# Shaping an antibody Fv against an anti-sigma factor antagonist

The target is an anti-sigma factor antagonist, a member of a bacterial protein family that helps regulate transcription. The site considered here is a largely helical surface with a few loop residues.

Target sequence: MNAGIGQTWRSKTTVRNRTAVVTLFGELDIAGAGELRDVLHAAIARATQVQVDMARVTFIDSTVLTTFVNAHHRAADASVSFAVVNPAGHVRRVLTMTGILSLLTSPEDDD

The binder is an antibody Fv, made of the variable domains of a heavy chain (HC) and a light chain (LC).

Starting design: VH: QVQLVQSGAEVKKPGSSVKVSCKASGGTLNTIEYHWVRQAPGQGLEWIGRIWLVLGIANYNQKFKGRATITADKSTSTAYMELSSLRSEDTAVYYCARTIPGRGERSTYWGQGTLVTVSS VL: QIQLTQSPSSLSASVGDRVTITCSASSSIIILYWYQQKPGKAPKAWIYYASNLMSGVPSRFSGSGSGTDYTLTISSLQPEDFATYYCQQVGDKDVTFGGGTKVEIK

Residues are numbered sequentially along each chain, not by an antibody convention. All structures here are computed models, and every binding outcome is a prediction drawn from them, not a measurement. Each candidate carries one substitution and is compared with the incumbent, the best design so far. The first incumbent is the starting design, which has no reliable placement on the target.

## The second CDR of each chain

The first candidate carries LC Y49I in CDR-L2, and predicted affinity falls. An aromatic ring gives way to a smaller, branched side chain. Neither design can be placed on the target with confidence, so contacts cannot explain the loss.

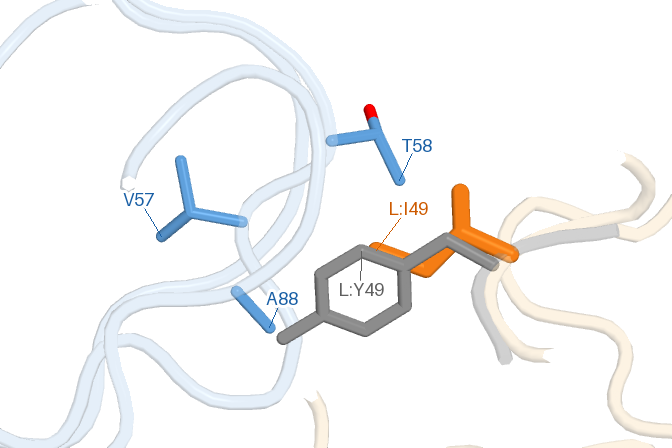
LC Y49I near target V57, T58 and A88, with the old binder laid onto the new pose; the old side chain is gray, the new one orange and target residues blue. Here and below, any dashes link polar atoms that lie close in one sampled model; some don't hold up in repeat predictions, and the text doesn't count them.

LC Y49W, at the same position, leaves predicted affinity about where it was. The binding geometry remains uncertain, although the two results together suggest that an aromatic ring suits this position better than isoleucine. The tyrosine stays.

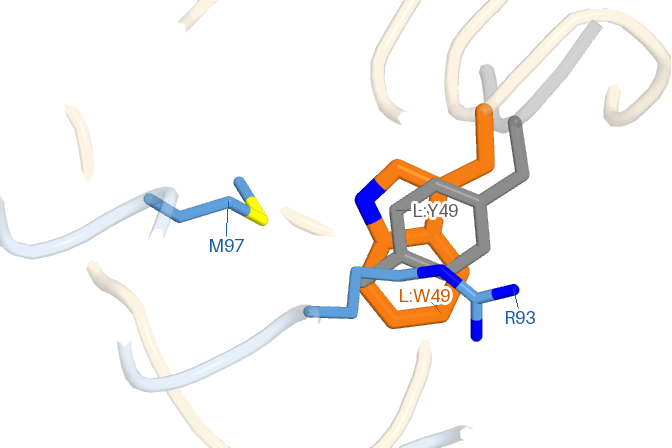
LC Y49W with target R93 and M97.

With HC W52L in CDR-H2, predicted affinity rises sharply. The model now settles into a definite arrangement, with the leucine resting against target T98. A plausible inference is that tryptophan is too bulky to let the loop sit against this helix, whereas leucine offers a nonpolar surface that fits. This candidate becomes the incumbent.

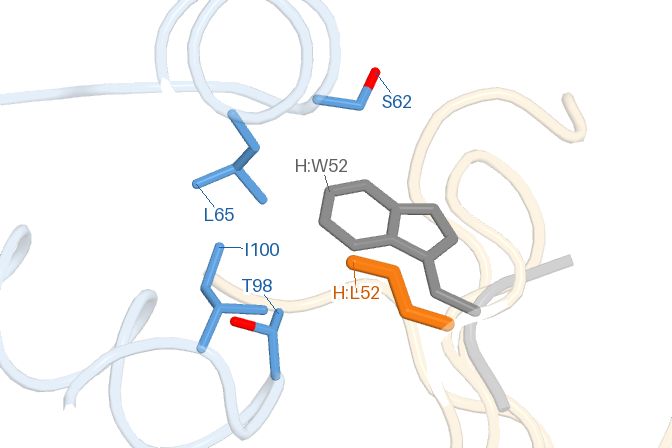
HC W52L with target S62, L65, T98 and I100.

## CDR-H3 and the light-chain loops

HC P101A, in CDR-H3, is predicted to be harmful. The proline packs against target T98, while alanine only grazes target D61, S62, V94 and T98. HC R103 gains a salt bridge to target D61, but this apparently cannot make up for the proline's close fit, or perhaps for the stiffness its ring gives the loop. Proline is retained.

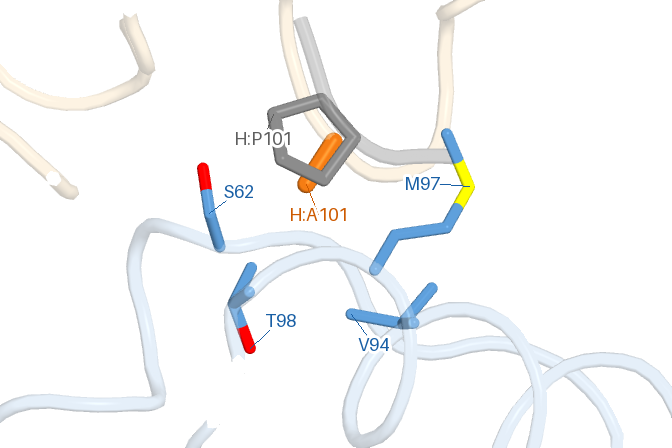
HC P101A with target S62, V94, M97 and T98.

Predicted affinity rises with LC I30E in CDR-L1. Isoleucine lies against target R92 but cannot pair with its charge. Glutamate keeps the packing and adds a salt bridge to that arginine, which is the likely source of the gain. Elsewhere, the backbone of HC T31 picks up a hydrogen bond to target S62. The substitution joins HC W52L in the incumbent.

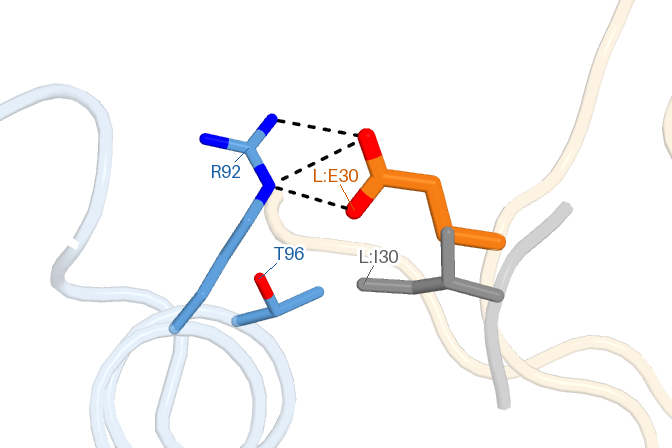
LC I30E with target R92 and T96.

The next candidate carries LC D92R in CDR-L3, and predicted affinity falls steeply. The aspartate sits against target T96, G99 and L101, and hydrogen-bonds to the backbone of target I100, L101 and S102 and to the S102 side chain. A compact carboxylate is well suited to accepting bonds from a run of backbone NH groups. Arginine, long and positive, cannot fill that role, which probably explains why the model loses its well-defined binding arrangement. Aspartate remains.

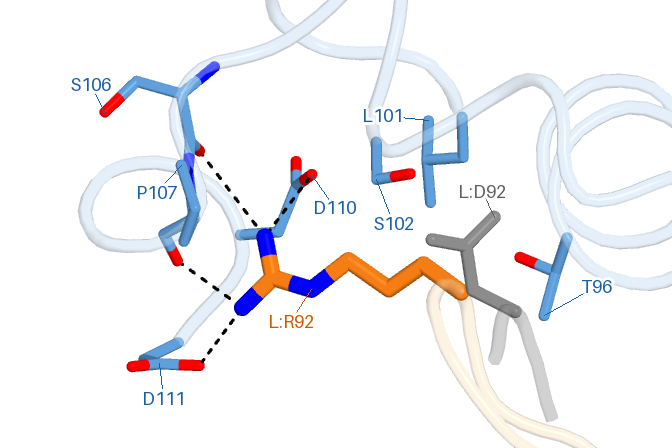
LC D92R with target T96, L101, S102, S106, P107, D110 and D111.

One position earlier, LC G91E is predicted to be very harmful. Glycine and glutamate alike only brush target T96. HC R50 even gains a hydrogen bond to the backbone of target T98, and HC L55 gains packing against target L65 and I100, so the contacts do not explain the loss. The loop may need glycine's backbone freedom to position LC D92. The incumbent stands.

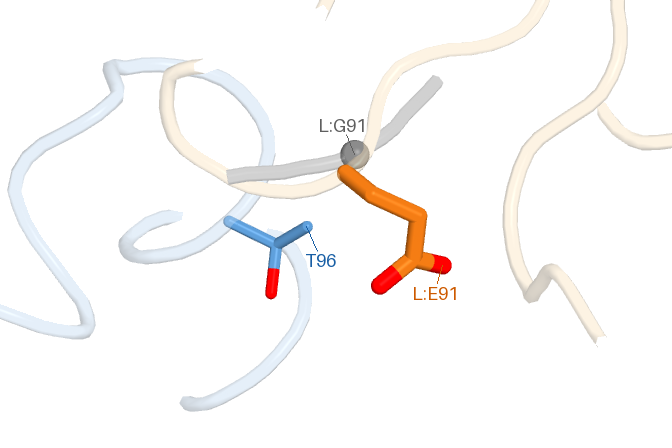
LC G91E with target T96.

## CDR-H1 opposite target M97 and T98

HC E33I is predicted to be helpful. Glutamate makes only glancing contact with target M97 and T98, whereas isoleucine packs against T98. HC P101 also gains contact with target M97, although the bond from the HC T31 backbone to target S62 is lost. The methionine side chain and threonine methyl group probably favor a nonpolar neighbor over an unpaired charge. This candidate is the new incumbent.

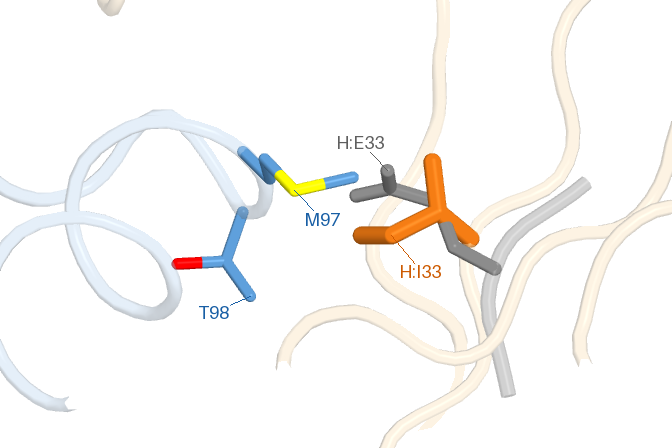
HC E33I with target M97 and T98.

With HC I33H, predicted affinity falls. Histidine still packs against target T98 and adds a hydrogen bond to the backbone of target M97, while LC D92 gains packing against target S102. However, HC P101 loses its contact with target M97. The new bond may not repay that loss and the cost of burying a polar ring, and isoleucine is kept.

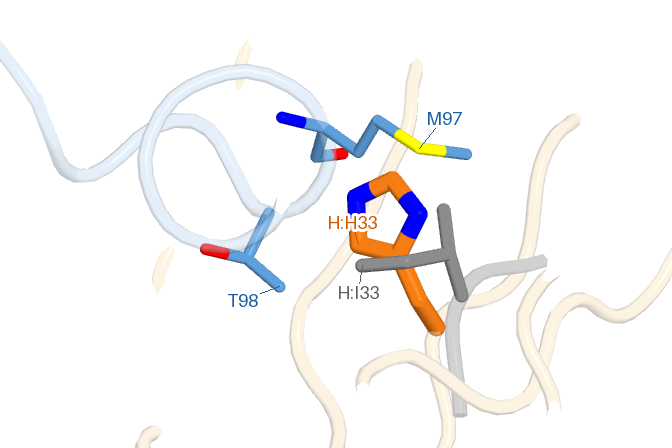
HC I33H with target M97 and T98.

HC I33A also lowers predicted affinity. Alanine gives up the packing against target T98 and scarcely reaches target M97. The surroundings shift: HC I32 and R50 now meet target T98, and HC L52 meets target I100. Meanwhile, HC T31 loses its bond to the backbone of target S62, and HC I57 and P101 lose their packing against target I100 and M97, respectively. Alanine seems too small to support the incumbent's arrangement and is not adopted.

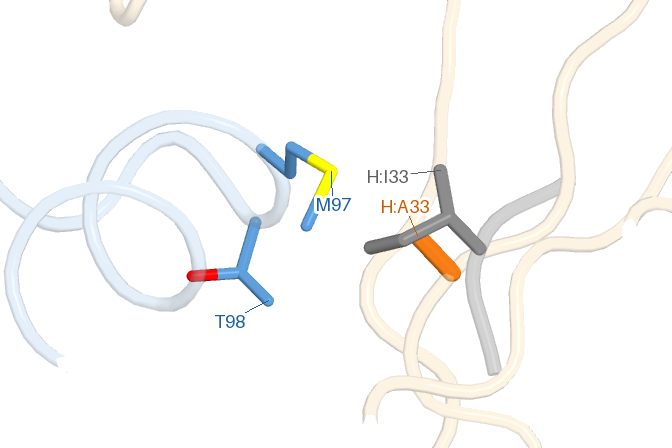
HC I33A with target M97 and T98.

A large fall in predicted affinity follows HC I33K. Lysine packs against target T98 as isoleucine does, but HC I57 loses its contact with target I100. So modest a change in contacts suggests another cost, probably a charge placed in the interface without a partner. Isoleucine stays, having outranked the acidic, basic, polar and small alternatives.

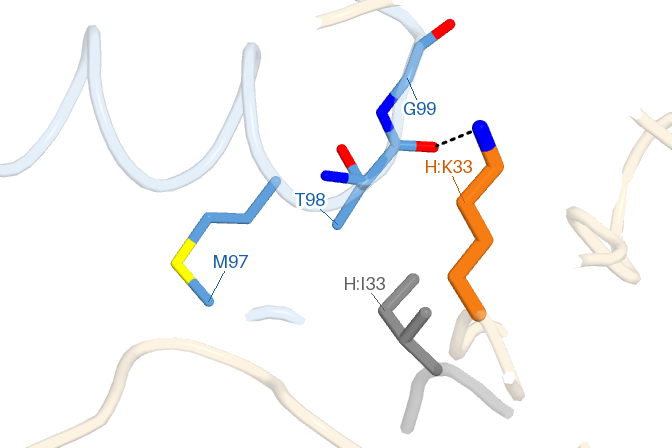
HC I33K with target M97, T98 and G99.

## Across CDR-L3, CDR-H1 and CDR-H2

LC V90I, in CDR-L3, is predicted to be harmless but brings no clear benefit. Both side chains lie against target M97, and LC D92 gains packing against target S102. Valine appears to supply enough nonpolar surface already, and the incumbent keeps it.

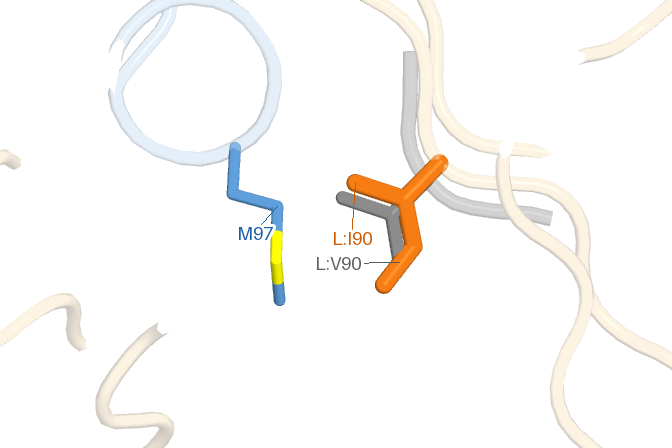
LC V90I with target M97.

Predicted affinity is likewise about unchanged by HC T31L in CDR-H1. Threonine packs against target S62 and hydrogen-bonds to its backbone, while leucine keeps only the packing. Either the bond contributes little or the larger side chain compensates for it. Threonine is retained.

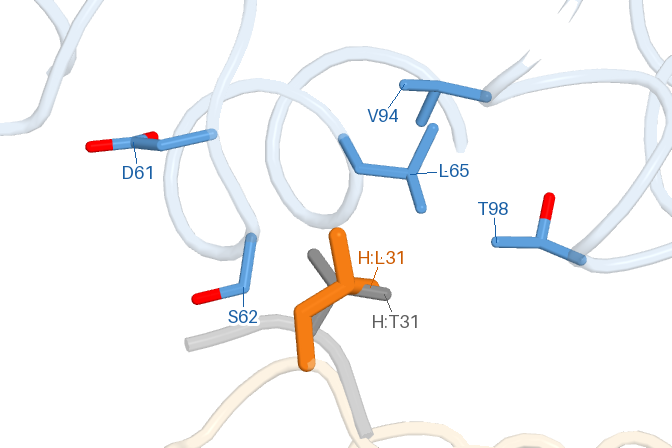
HC T31L with target D61, S62, L65, V94 and T98.

In CDR-H2, HC R50T is predicted to be harmful. Arginine donates a hydrogen bond to the backbone of target M97, but threonine makes no consistent contact with the target. LC Y49 gains packing against target M97, while HC I57 loses it against target I100. The position seems to need arginine's reach, and the incumbent is unchanged.

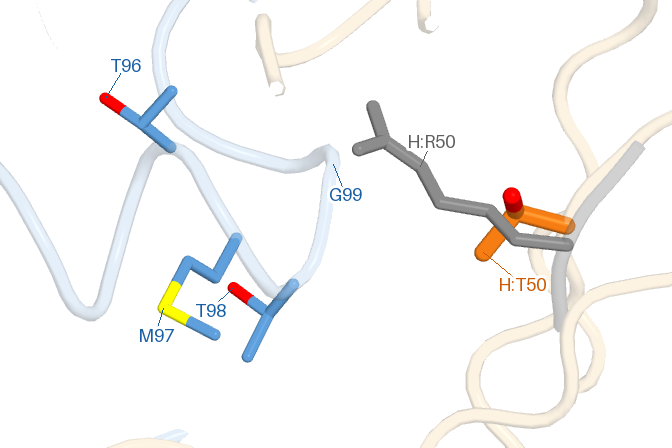
HC R50T with target T96, M97, T98 and G99.

Back in CDR-L3, LC G91H lowers predicted affinity. Histidine, like glycine, hardly meets target T96. LC Y49 gains packing against target M97, and the backbones of LC D92 and target T96 form a hydrogen bond, so the contacts again leave the loss unexplained. Together with the glutamate result, this suggests that the loop's shape favors glycine, which stays.

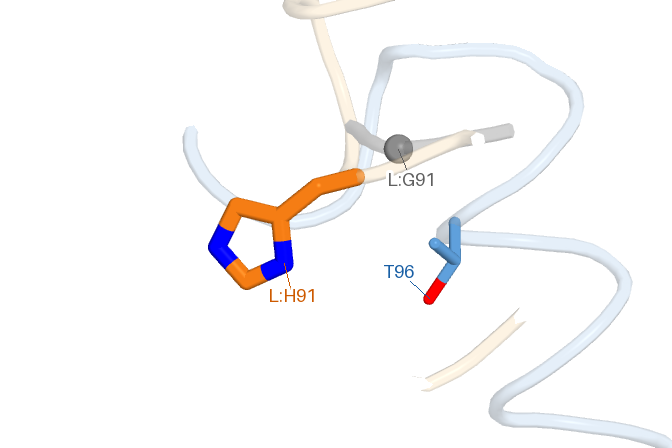
LC G91H with target T96.

With HC N30G in CDR-H1, predicted affinity rises. Neither residue does more than skim target S62, and the new contacts appear elsewhere: HC P101 packs against target V94, and LC Y49 against target M97. The effect is probably indirect, with a more flexible loop letting the Fv settle against the helix. The substitution is carried forward.

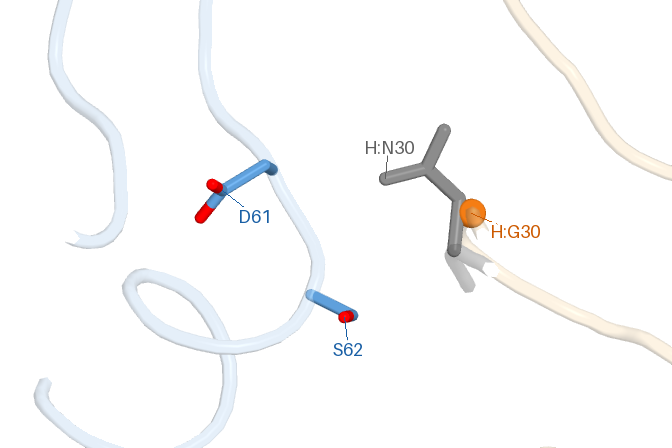
HC N30G with target D61 and S62.

## The interface as a whole

The best design of the series combines HC N30G + E33I + W52L with LC I30E. Its predicted affinity is far above that of the starting design, and its interface is modeled with confidence.

Final design: VH: QVQLVQSGAEVKKPGSSVKVSCKASGGTLGTIIYHWVRQAPGQGLEWIGRILLVLGIANYNQKFKGRATITADKSTSTAYMELSSLRSEDTAVYYCARTIPGRGERSTYWGQGTLVTVSS VL: QIQLTQSPSSLSASVGDRVTITCSASSSIEILYWYQQKPGKAPKAWIYYASNLMSGVPSRFSGSGSGTDYTLTISSLQPEDFATYYCQQVGDKDVTFGGGTKVEIK

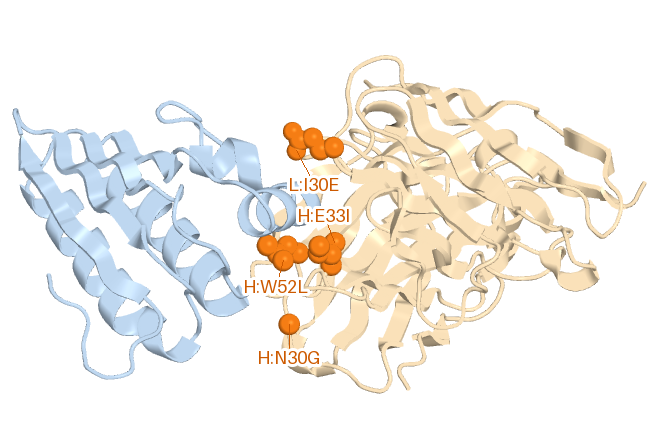
The whole final complex, with the target pale blue, the binder pale orange and the side chains that differ from the start as orange spheres.

The predictions favor a binder that surrounds target M97 and T98 with nonpolar side chains of fitting size. HC I33, L52 and P101 do this together with LC I31, Y33, Y49 and V90. HC L55 extends the packing to target T66 and V69, and HC I57 to target I100.

Charged residues are favored where they have partners. LC 92 calls for aspartate against the backbone of target I100 to S102, LC 30 for glutamate opposite target R92, and HC 50 for a long donor such as arginine that reaches the backbone of target T96 and M97. HC R103 also pairs with target E27 in the final model, although no candidate tests it. Glycine is preferred at HC 30 and LC 91, probably for loop shape.

The predictions argue against tryptophan at HC 52, a charged, polar or very small residue at HC 33, and alanine in place of HC P101. They also disfavor shortening HC R50, adding bulk at LC 91 and reversing the charge at LC 92.